The target is a BrnT-like toxin from Bippervirus, and the binder is a nanobody.

Target sequence: MGQTVKIASRARRHGGGRARIIAAMRHCQDPQVSEDRPGVVEFRGLDDHGKGLVILVRDGDRRPNELVVFHVHPVAFYR

Starting binder sequence: QVKLEESGGGLVQAGRSLRLSCAASEHLSSSNTLGWFRQAPGKERESVAVILSSGGITSYADSVKGRFTISRDNAKKTLYLQMNSLKPEDTAVYYCAAIQYGDDRYESWGQGTQVTVSS

Folding the sequences together gives this model.
Amino acid sequence: MGQTVKIASRARRHGGGRARIIAAMRHCQDPQVSEDRPGVVEFRGLDDHGKGLVILVRDGDRRPNELVVFHVHPVAFYR
Amino acid sequence: QVKLEESGGGLVQAGRSLRLSCAASEHLSSSNTLGWFRQAPGKERESVAVILSSGGITSYADSVKGRFTISRDNAKKTLYLQMNSLKPEDTAVYYCAAIQYGDDRYESWGQGTQVTVSS
Repeated sequence: MGQTVKIASRARRHGGGRARIIAAMRHCQDPQVSEDRPGVVEFRGLDDHGKGLVILVRDGDRRPNELVVFHVHPVAFYR
Repeated sequence: QVKLEESGGGLVQAGRSLRLSCAASEHLSSSNTLGWFRQAPGKERESVAVILSSGGITSYADSVKGRFTISRDNAKKTLYLQMNSLKPEDTAVYYCAAIQYGDDRYESWGQGTQVTVSS
């Protein structure tokens, strides 16, 4: 993982707090390239409460070694 | 605006290897996201491999994992794709790209290099 992870405000509205997102990124074993978005990497992992998140990450625009999480959503489940 | 030029493509037998290079016309900044993409005849372009500048994260399409390796040499202004254990399904035009985020997002793409894998 890079030295710094920035979480965009819009991503926080849907995916909760920083701790959930960082935990899910750490639990992801195999980040995937985005099929449709050049330069985007997708993380899928469990947060610190065992809930699945999909997290979209790109390089930052202001600092070297900054990753930006710009989209987060739970793995959609219905019952 | 960086200009990119791919090289190293060609005709090879399945099971063999190729190394693609992508030369940049000017210095690649540490904030550039670099990647390899491919397009087979009649198909949509797909991501093959991405290397983020931050944290050195590399990520691959499932179809190439374990066979392809992306790397960069900033001193030589060059992006590489090592392609081992090539399969006919890998036949495509391969493109390198540099993506820069800032006030405006910019994509720079090479012209492509043909890779043909015969059985």

Every structure and every binding outcome described here was computed rather than measured in a laboratory, so read each effect as a model's prediction.

The first round tested D104F, which replaced an acidic side chain in CDR3 with a large aromatic one. The edit brought a predicted gain, and it was carried forward. Neither Asp104 nor Phe104 settled into steady contact with the target, so any benefit would have to be indirect. Elsewhere, the binder's Val50 came to rest against the target's Gly39, while the binder's Ser59 exchanged a hydrogen bond to the backbone of the target's Pro31 for packing against that same residue. These are small shifts, and they do not really explain the result.

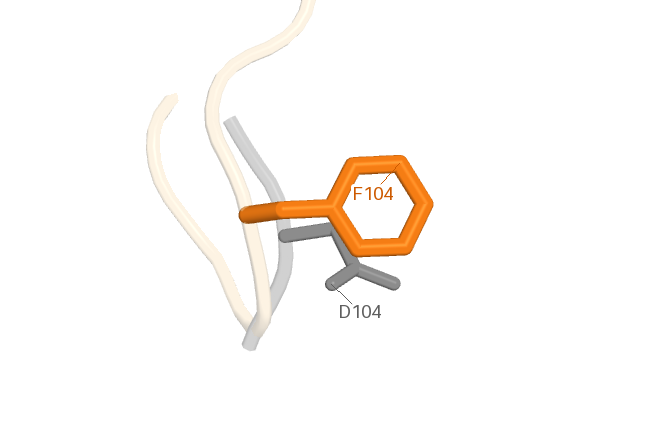
Close-up of D104F, with the old side chain in gray and the new one in orange; target residues are shown in blue in these views, but none lies close enough to be drawn here. These views use one predicted model apiece and draw its polar contacts as dashes; only those that persist from model to model count as bonds in the text.

The next round took the best design so far and made the edit V50N in CDR2, exchanging a greasy side chain for a polar one of similar size. Predicted affinity was essentially unchanged, so Val50 stayed. Val50 had packed against the target's Val33 and Gly39. Asn50 gave up that packing, but its side chain formed a hydrogen bond to the backbone of the target's Val40. The likely reading is an even trade, with one polar bond making up for lost nonpolar contact.

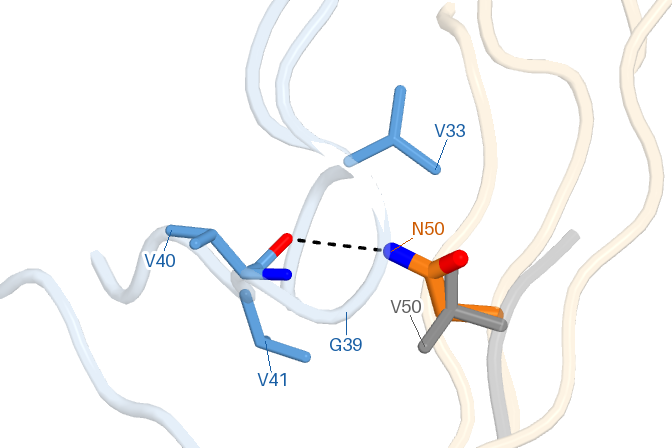
Close-up of V50N, with the target's Val33, Gly39, Val40 and Val41.

The edit T33I, in CDR1, came next. It is predicted to be severely damaging, and the best design so far kept its threonine. Thr33 did two jobs: it packed against the target's Gly39, and it made a hydrogen bond to the target's Asp59. With Ile33, the model no longer placed this part of the interface reliably, so the new contacts cannot be read. Isoleucine has no side-chain group able to form a hydrogen bond, and leaving the acidic Asp59 without that partner probably contributed to the loss.

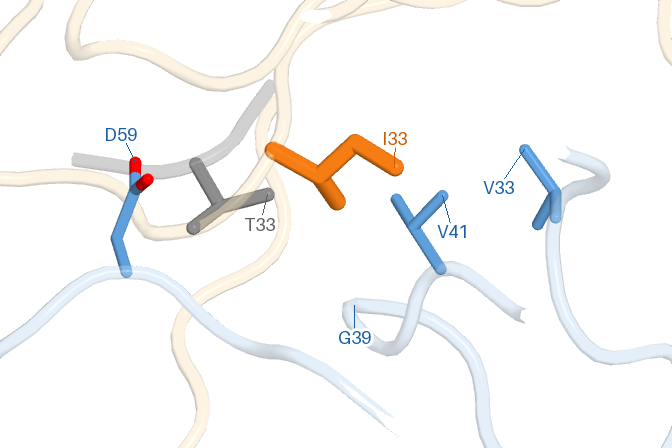
Close-up of T33I, with the target's Val33, Gly39, Val41 and Asp59.

Attention then moved to CDR3 with Y101W, one aromatic residue for a larger one. Predicted affinity rose, and Trp101 joined the best design so far. Tyr101 had packed only against the target's Arg58. Trp101 kept that contact and also reached the target's Gly39, Asp59 and Asp61. The wider aromatic surface probably covers more of the target, while still offering Arg58 a flat face to lie near.

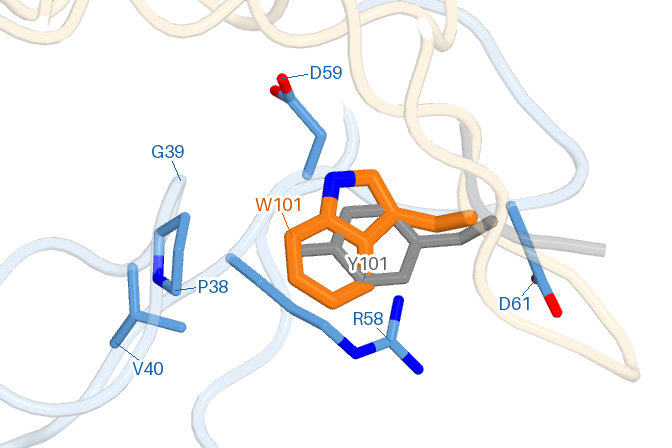
Close-up of Y101W, with the target's Pro38, Gly39, Val40, Arg58, Asp59 and Asp61.

The following round made four edits together: S53W and S54A in CDR2, and W101R and E107Y in CDR3. The combination is predicted to strongly destabilize the complex, and none of it was kept. Before the change, Ser53 and Ser54 each bonded to the target's Asp59 through both backbone and side chain. Ser54 also bonded to the backbone of Glu66 and packed against Asn65 and Leu67. Trp101 covered Gly39, Arg58, Asp59 and Asp61, while Glu107 only grazed Pro38. Afterward, none of the four new residues had a dependable position. One plausible contributor is W101R, which removes a broad aromatic surface and sets a positive charge near the target's Arg58, but edits made together cannot be judged separately.

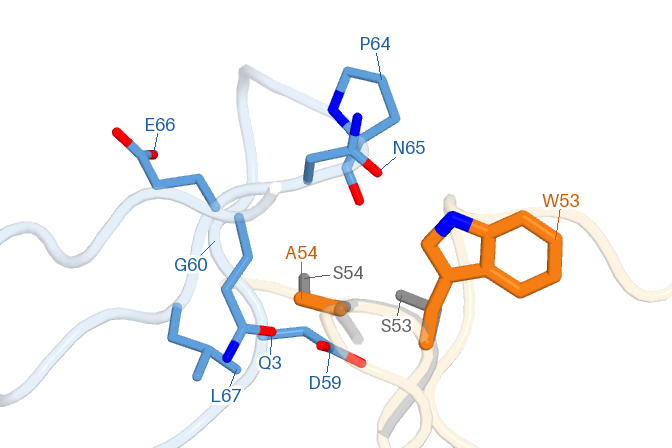
Close-up of S54A and S53W, two of the four edits, with the target's Gln3, Asp59, Gly60, Pro64, Asn65, Glu66 and Leu67.

S53L then tested one of those CDR2 positions alone, replacing a small polar side chain with a bulky greasy one. The edit is computed to be unfavorable, and Ser53 was retained. The backbone of residue 53 still bonded to the target's Asp59, and Leu53 gained packing against Asn65. However, the serine's own side-chain bond to Asp59 was gone. The neighboring Ser54 also lost its side-chain bonds to Asp59 and to the backbone of Glu66, along with its packing on Leu67. The added bulk probably disturbed the neighbor more than the new contact could repay.

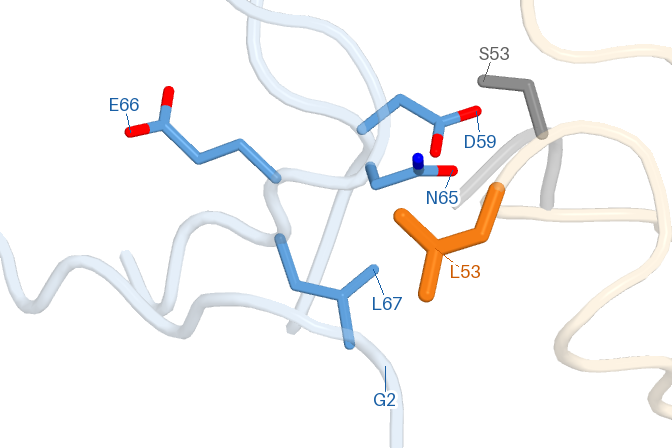
Close-up of S53L, with the target's Gly2, Asp59, Asn65, Glu66 and Leu67.

The next edit, I57F, also fell in CDR2 and put an aromatic ring in place of a branched aliphatic side chain. Predicted affinity fell sharply, and the best design so far kept Ile57. That isoleucine had packed against the target's Phe43 and Leu67. Phe57 held on to Phe43 and added Pro31 and Val41, but let go of Leu67. Around it, the binder's Val50 lost its packing on Val41, and Ser59 swapped packing on Pro31 and Val33 for hydrogen bonds to their backbones. The larger ring probably crowds a nonpolar site that isoleucine fits. A longer list of contacts for one residue is no guarantee of a better interface.

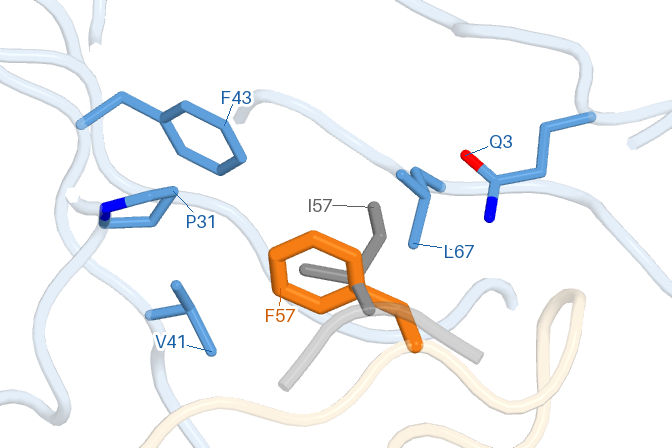
Close-up of I57F, with the target's Gln3, Pro31, Val41, Phe43 and Leu67.

S54A followed, this time without companions, trimming a hydroxyl group from CDR2. It is predicted to be advantageous, and Ala54 entered the best design so far. On paper, the edit cost several hydrogen bonds: those from Ser54's side chain to Asp59 and to the backbone of Glu66, and one from the side chain of Ser53 to Asp59. What remained was the backbone bond from residue 54 to Asp59 and packing against Asn65, Glu66 and Leu67. The backbone of Gly55 also picked up a bond to Asn65. A small nonpolar side chain seems to suit this close-packed spot, perhaps because it has no polar group to satisfy there.

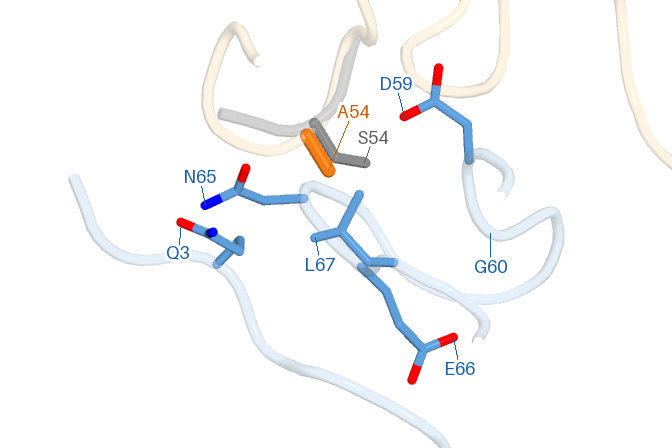
Close-up of S54A, with the target's Gln3, Asp59, Gly60, Asn65, Glu66 and Leu67.

If a small nonpolar residue works at this position, would a large one work too? The edit A54L asked that question, and the answer was a predicted loss, so Ala54 remained. Leu54 was left merely brushing the target's Pro64. The backbone bond to Asp59 disappeared, as did the packing on Asn65, Glu66 and Leu67, and Gly55 lost its bond to Asn65. Leucine is probably too large for the space that alanine occupies.

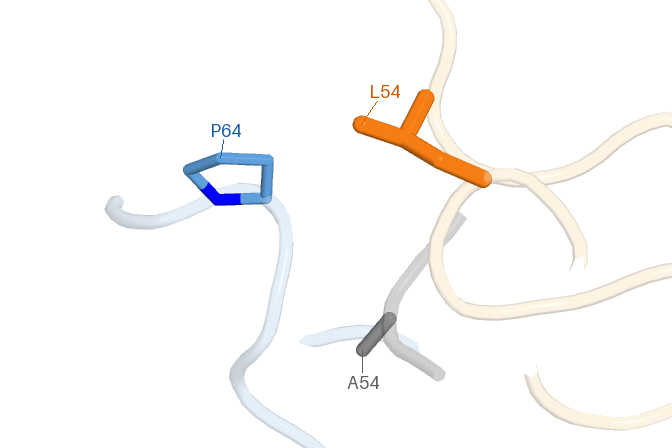
Close-up of A54L, with the old binder laid onto the new pose and the target's Pro64 drawn.

One position along, G55L gave a residue with no side chain a bulky one. The edit is predicted to be damaging, and glycine was kept. The backbone of Gly55 had bonded to the target's Asn65. Leu55 packed against Leu67 instead, and that bond was lost, together with a backbone-to-backbone bond between the binder's Tyr60 and the target's Val33. The new greasy contact probably came at the price of the close backbone approach that glycine allows.

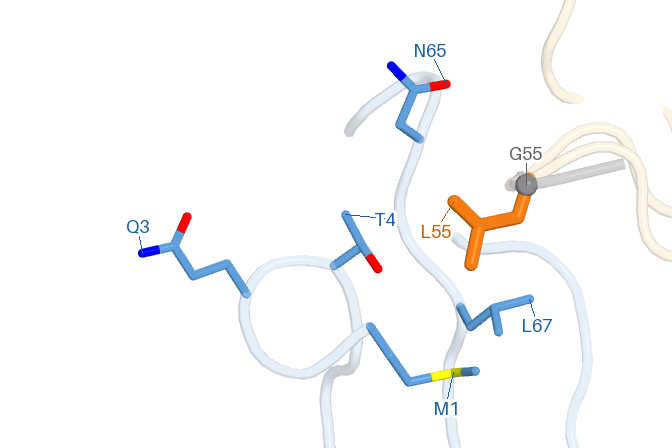
Close-up of G55L, with the target's Met1, Gln3, Thr4, Asn65 and Leu67.

L52V, a seemingly mild edit in CDR2, shortened one aliphatic side chain to another. It is nevertheless computed to be highly unfavorable, and Leu52 stayed in place. Leu52 had packed against the target's Val41 and Asp59. With Val52, the model could not settle on a trustworthy arrangement, so there are no new contacts to compare. The shorter side chain may fill its site less well, although the size of the predicted drop goes beyond what the contacts can explain.

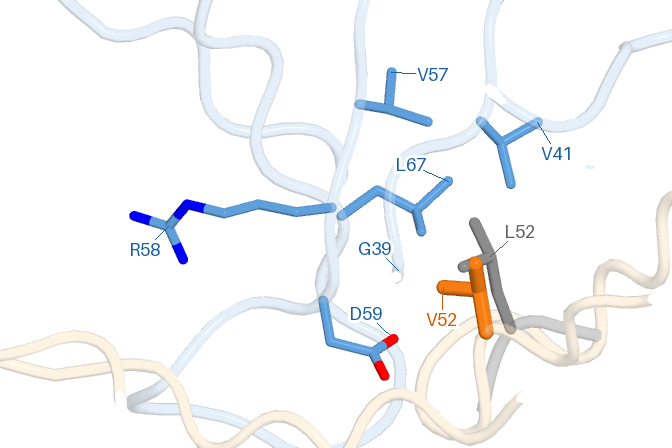
Close-up of L52V, with the target's Gly39, Val41, Val57, Arg58, Asp59 and Leu67.

Position 53 was then revisited with S53T, which keeps the hydroxyl and adds one methyl group. Predicted affinity fell, and Ser53 was kept. The backbone bond to Asp59 survived, and the binder's Leu52 even gained packing on Arg58, but Gly55 lost its backbone bond to Asn65. Even this modest extra bulk may be unwelcome so close to the target.

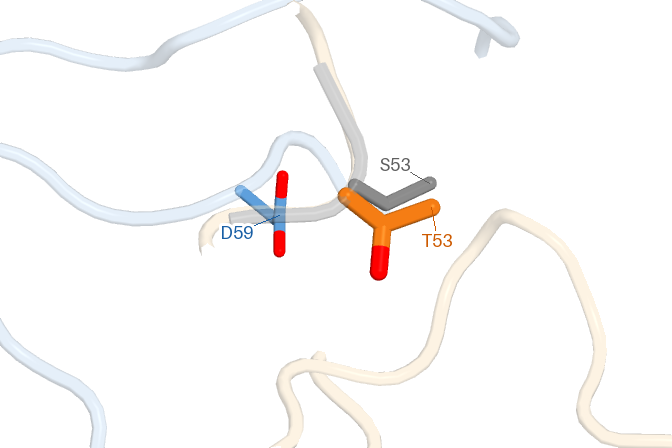
Close-up of S53T, with the target's Asp59.

In CDR1, N32Y exchanged a small polar side chain for a large aromatic one. The edit is predicted to be tolerated, with no real change, so the best design so far kept Asn32. Both residues only skimmed the target's Asp59, and the binder's Arg105 gained some packing on Pro38. A side chain at the margin of the interface probably has little influence either way.

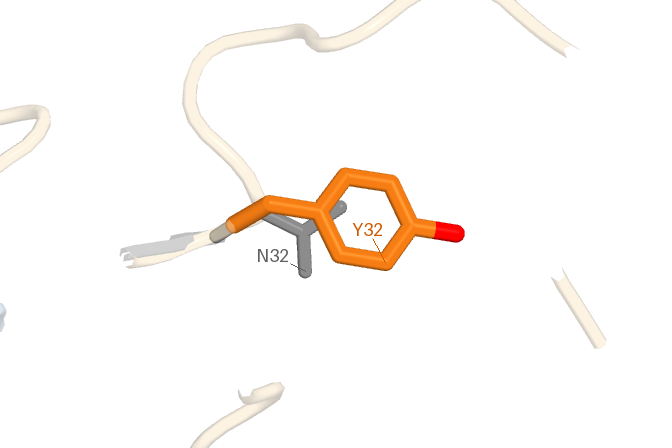
Close-up of N32Y; no target residue lies close enough to be drawn.

Its neighbor was tested with S31Y, another swap of a small polar residue for a large aromatic one. Predicted affinity held level, and Ser31 was retained. Ser31 had made only light contact with the target's Asp59, Gly60 and Asp61, and Tyr31 made no lasting contact at all. Such weak touches probably contributed little in the first place.

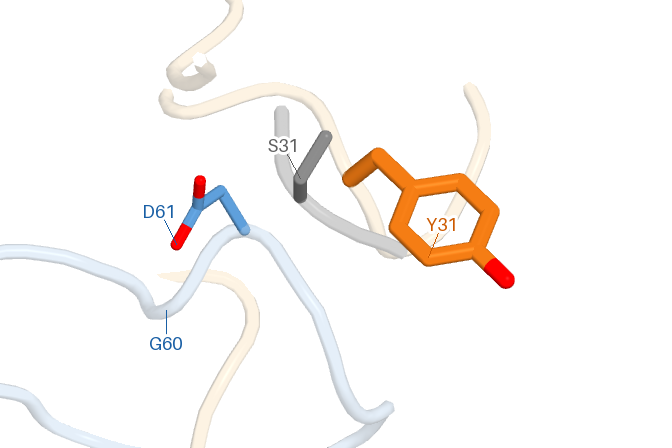
Close-up of S31Y, with the target's Gly60 and Asp61.

S31T tried a smaller step at the same position. It is computed to be neutral, and again serine stayed. Thr31 still lightly touched Asp59, Gly60 and Asp61, and now also brushed Arg62, Arg63 and Pro64, while Trp101 regained packing on Asp61. Several glancing contacts evidently need not add up to a predicted gain.

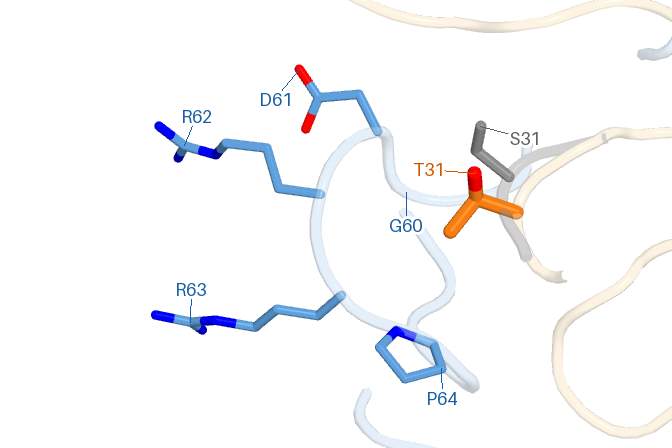
Close-up of S31T, with the target's Gly60, Asp61, Arg62, Arg63 and Pro64.

Another round combined four edits: L28S and N32Y in CDR1, S53A in CDR2 and E107T in CDR3. Together they are predicted to stabilize the complex, and all four were carried forward. Positions 28 and 107 had no steady contact with the target before or after. Tyr32 still only skimmed Asp59, and Ala53 preserved the backbone bond to Asp59. N32Y had been neutral alone, though in a slightly different setting, and the other three were never isolated. The contacts do not show where the gain came from.

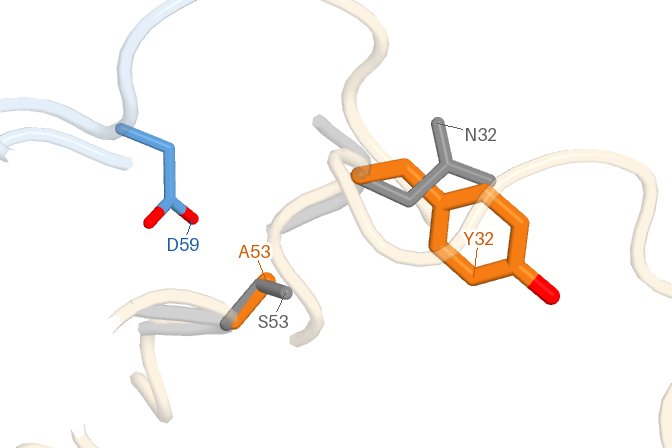
Close-up of S53A and N32Y, two of the four edits, with the target's Asp59.

That design, carrying L28S, N32Y, S53A, S54A, Y101W, D104F and E107T, is the best overall, with a large predicted gain over the start.

Best binder sequence: QVKLEESGGGLVQAGRSLRLSCAASEHSSSSYTLGWFRQAPGKERESVAVILAAGGITSYADSVKGRFTISRDNAKKTLYLQMNSLKPEDTAVYYCAAIQWGDFRYTSWGQGTQVTVSS

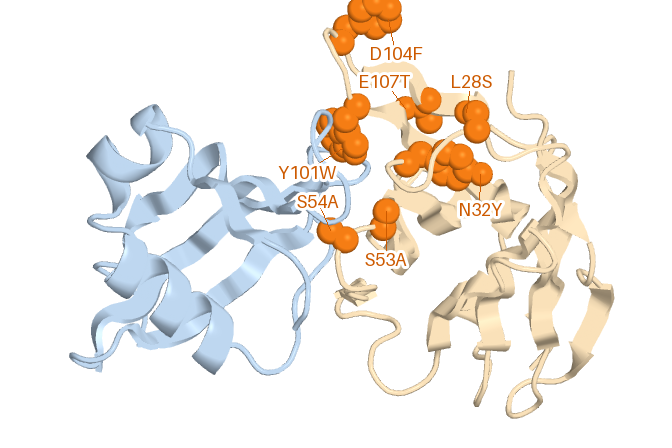
The whole final complex, with the target in pale blue, the binder in pale orange and the side chains that differ from the start as orange spheres.

What does this target want from a binder? The predictions favor a close-fitting CDR2. Leucine at 52 and isoleucine at 57 suit its nonpolar contacts, and the one substitute tried at each was predicted to be much worse. Position 54 favors alanine over serine, and leucine is too much. Glycine at 55 should stay. Position 53 should stay small: leucine and threonine were unfavorable, while alanine was accepted only as part of a group. Here the backbone bonds to Asp59 and Asn65 appear worth protecting. Position 50 is more forgiving, since valine and asparagine scored alike.

Outside CDR2, keep threonine at 33, where it can both bond to Asp59 and pack on Gly39, and place a broad aromatic, ideally tryptophan, at 101 beside Arg58. Phenylalanine at 104 was favored over aspartate for reasons the contacts leave open. Positions 31 and 32 tolerate change but offer little on their own, and the separate roles of 28 and 107 are unknown.

Some contacts were never tested by an edit but persist in the best model: Lys65 pairs its positive charge with the target's Asp30, Phe37 and Ile99 pack on Pro38, Arg105 bonds to the backbone of Pro38, and Ser59 packs against Pro31, Gln32, Val33 and Val41. Keeping them is the cautious choice. Above all, avoid adding bulk where CDR2 sits close to the target, and do not judge an edit by its number of contacts alone.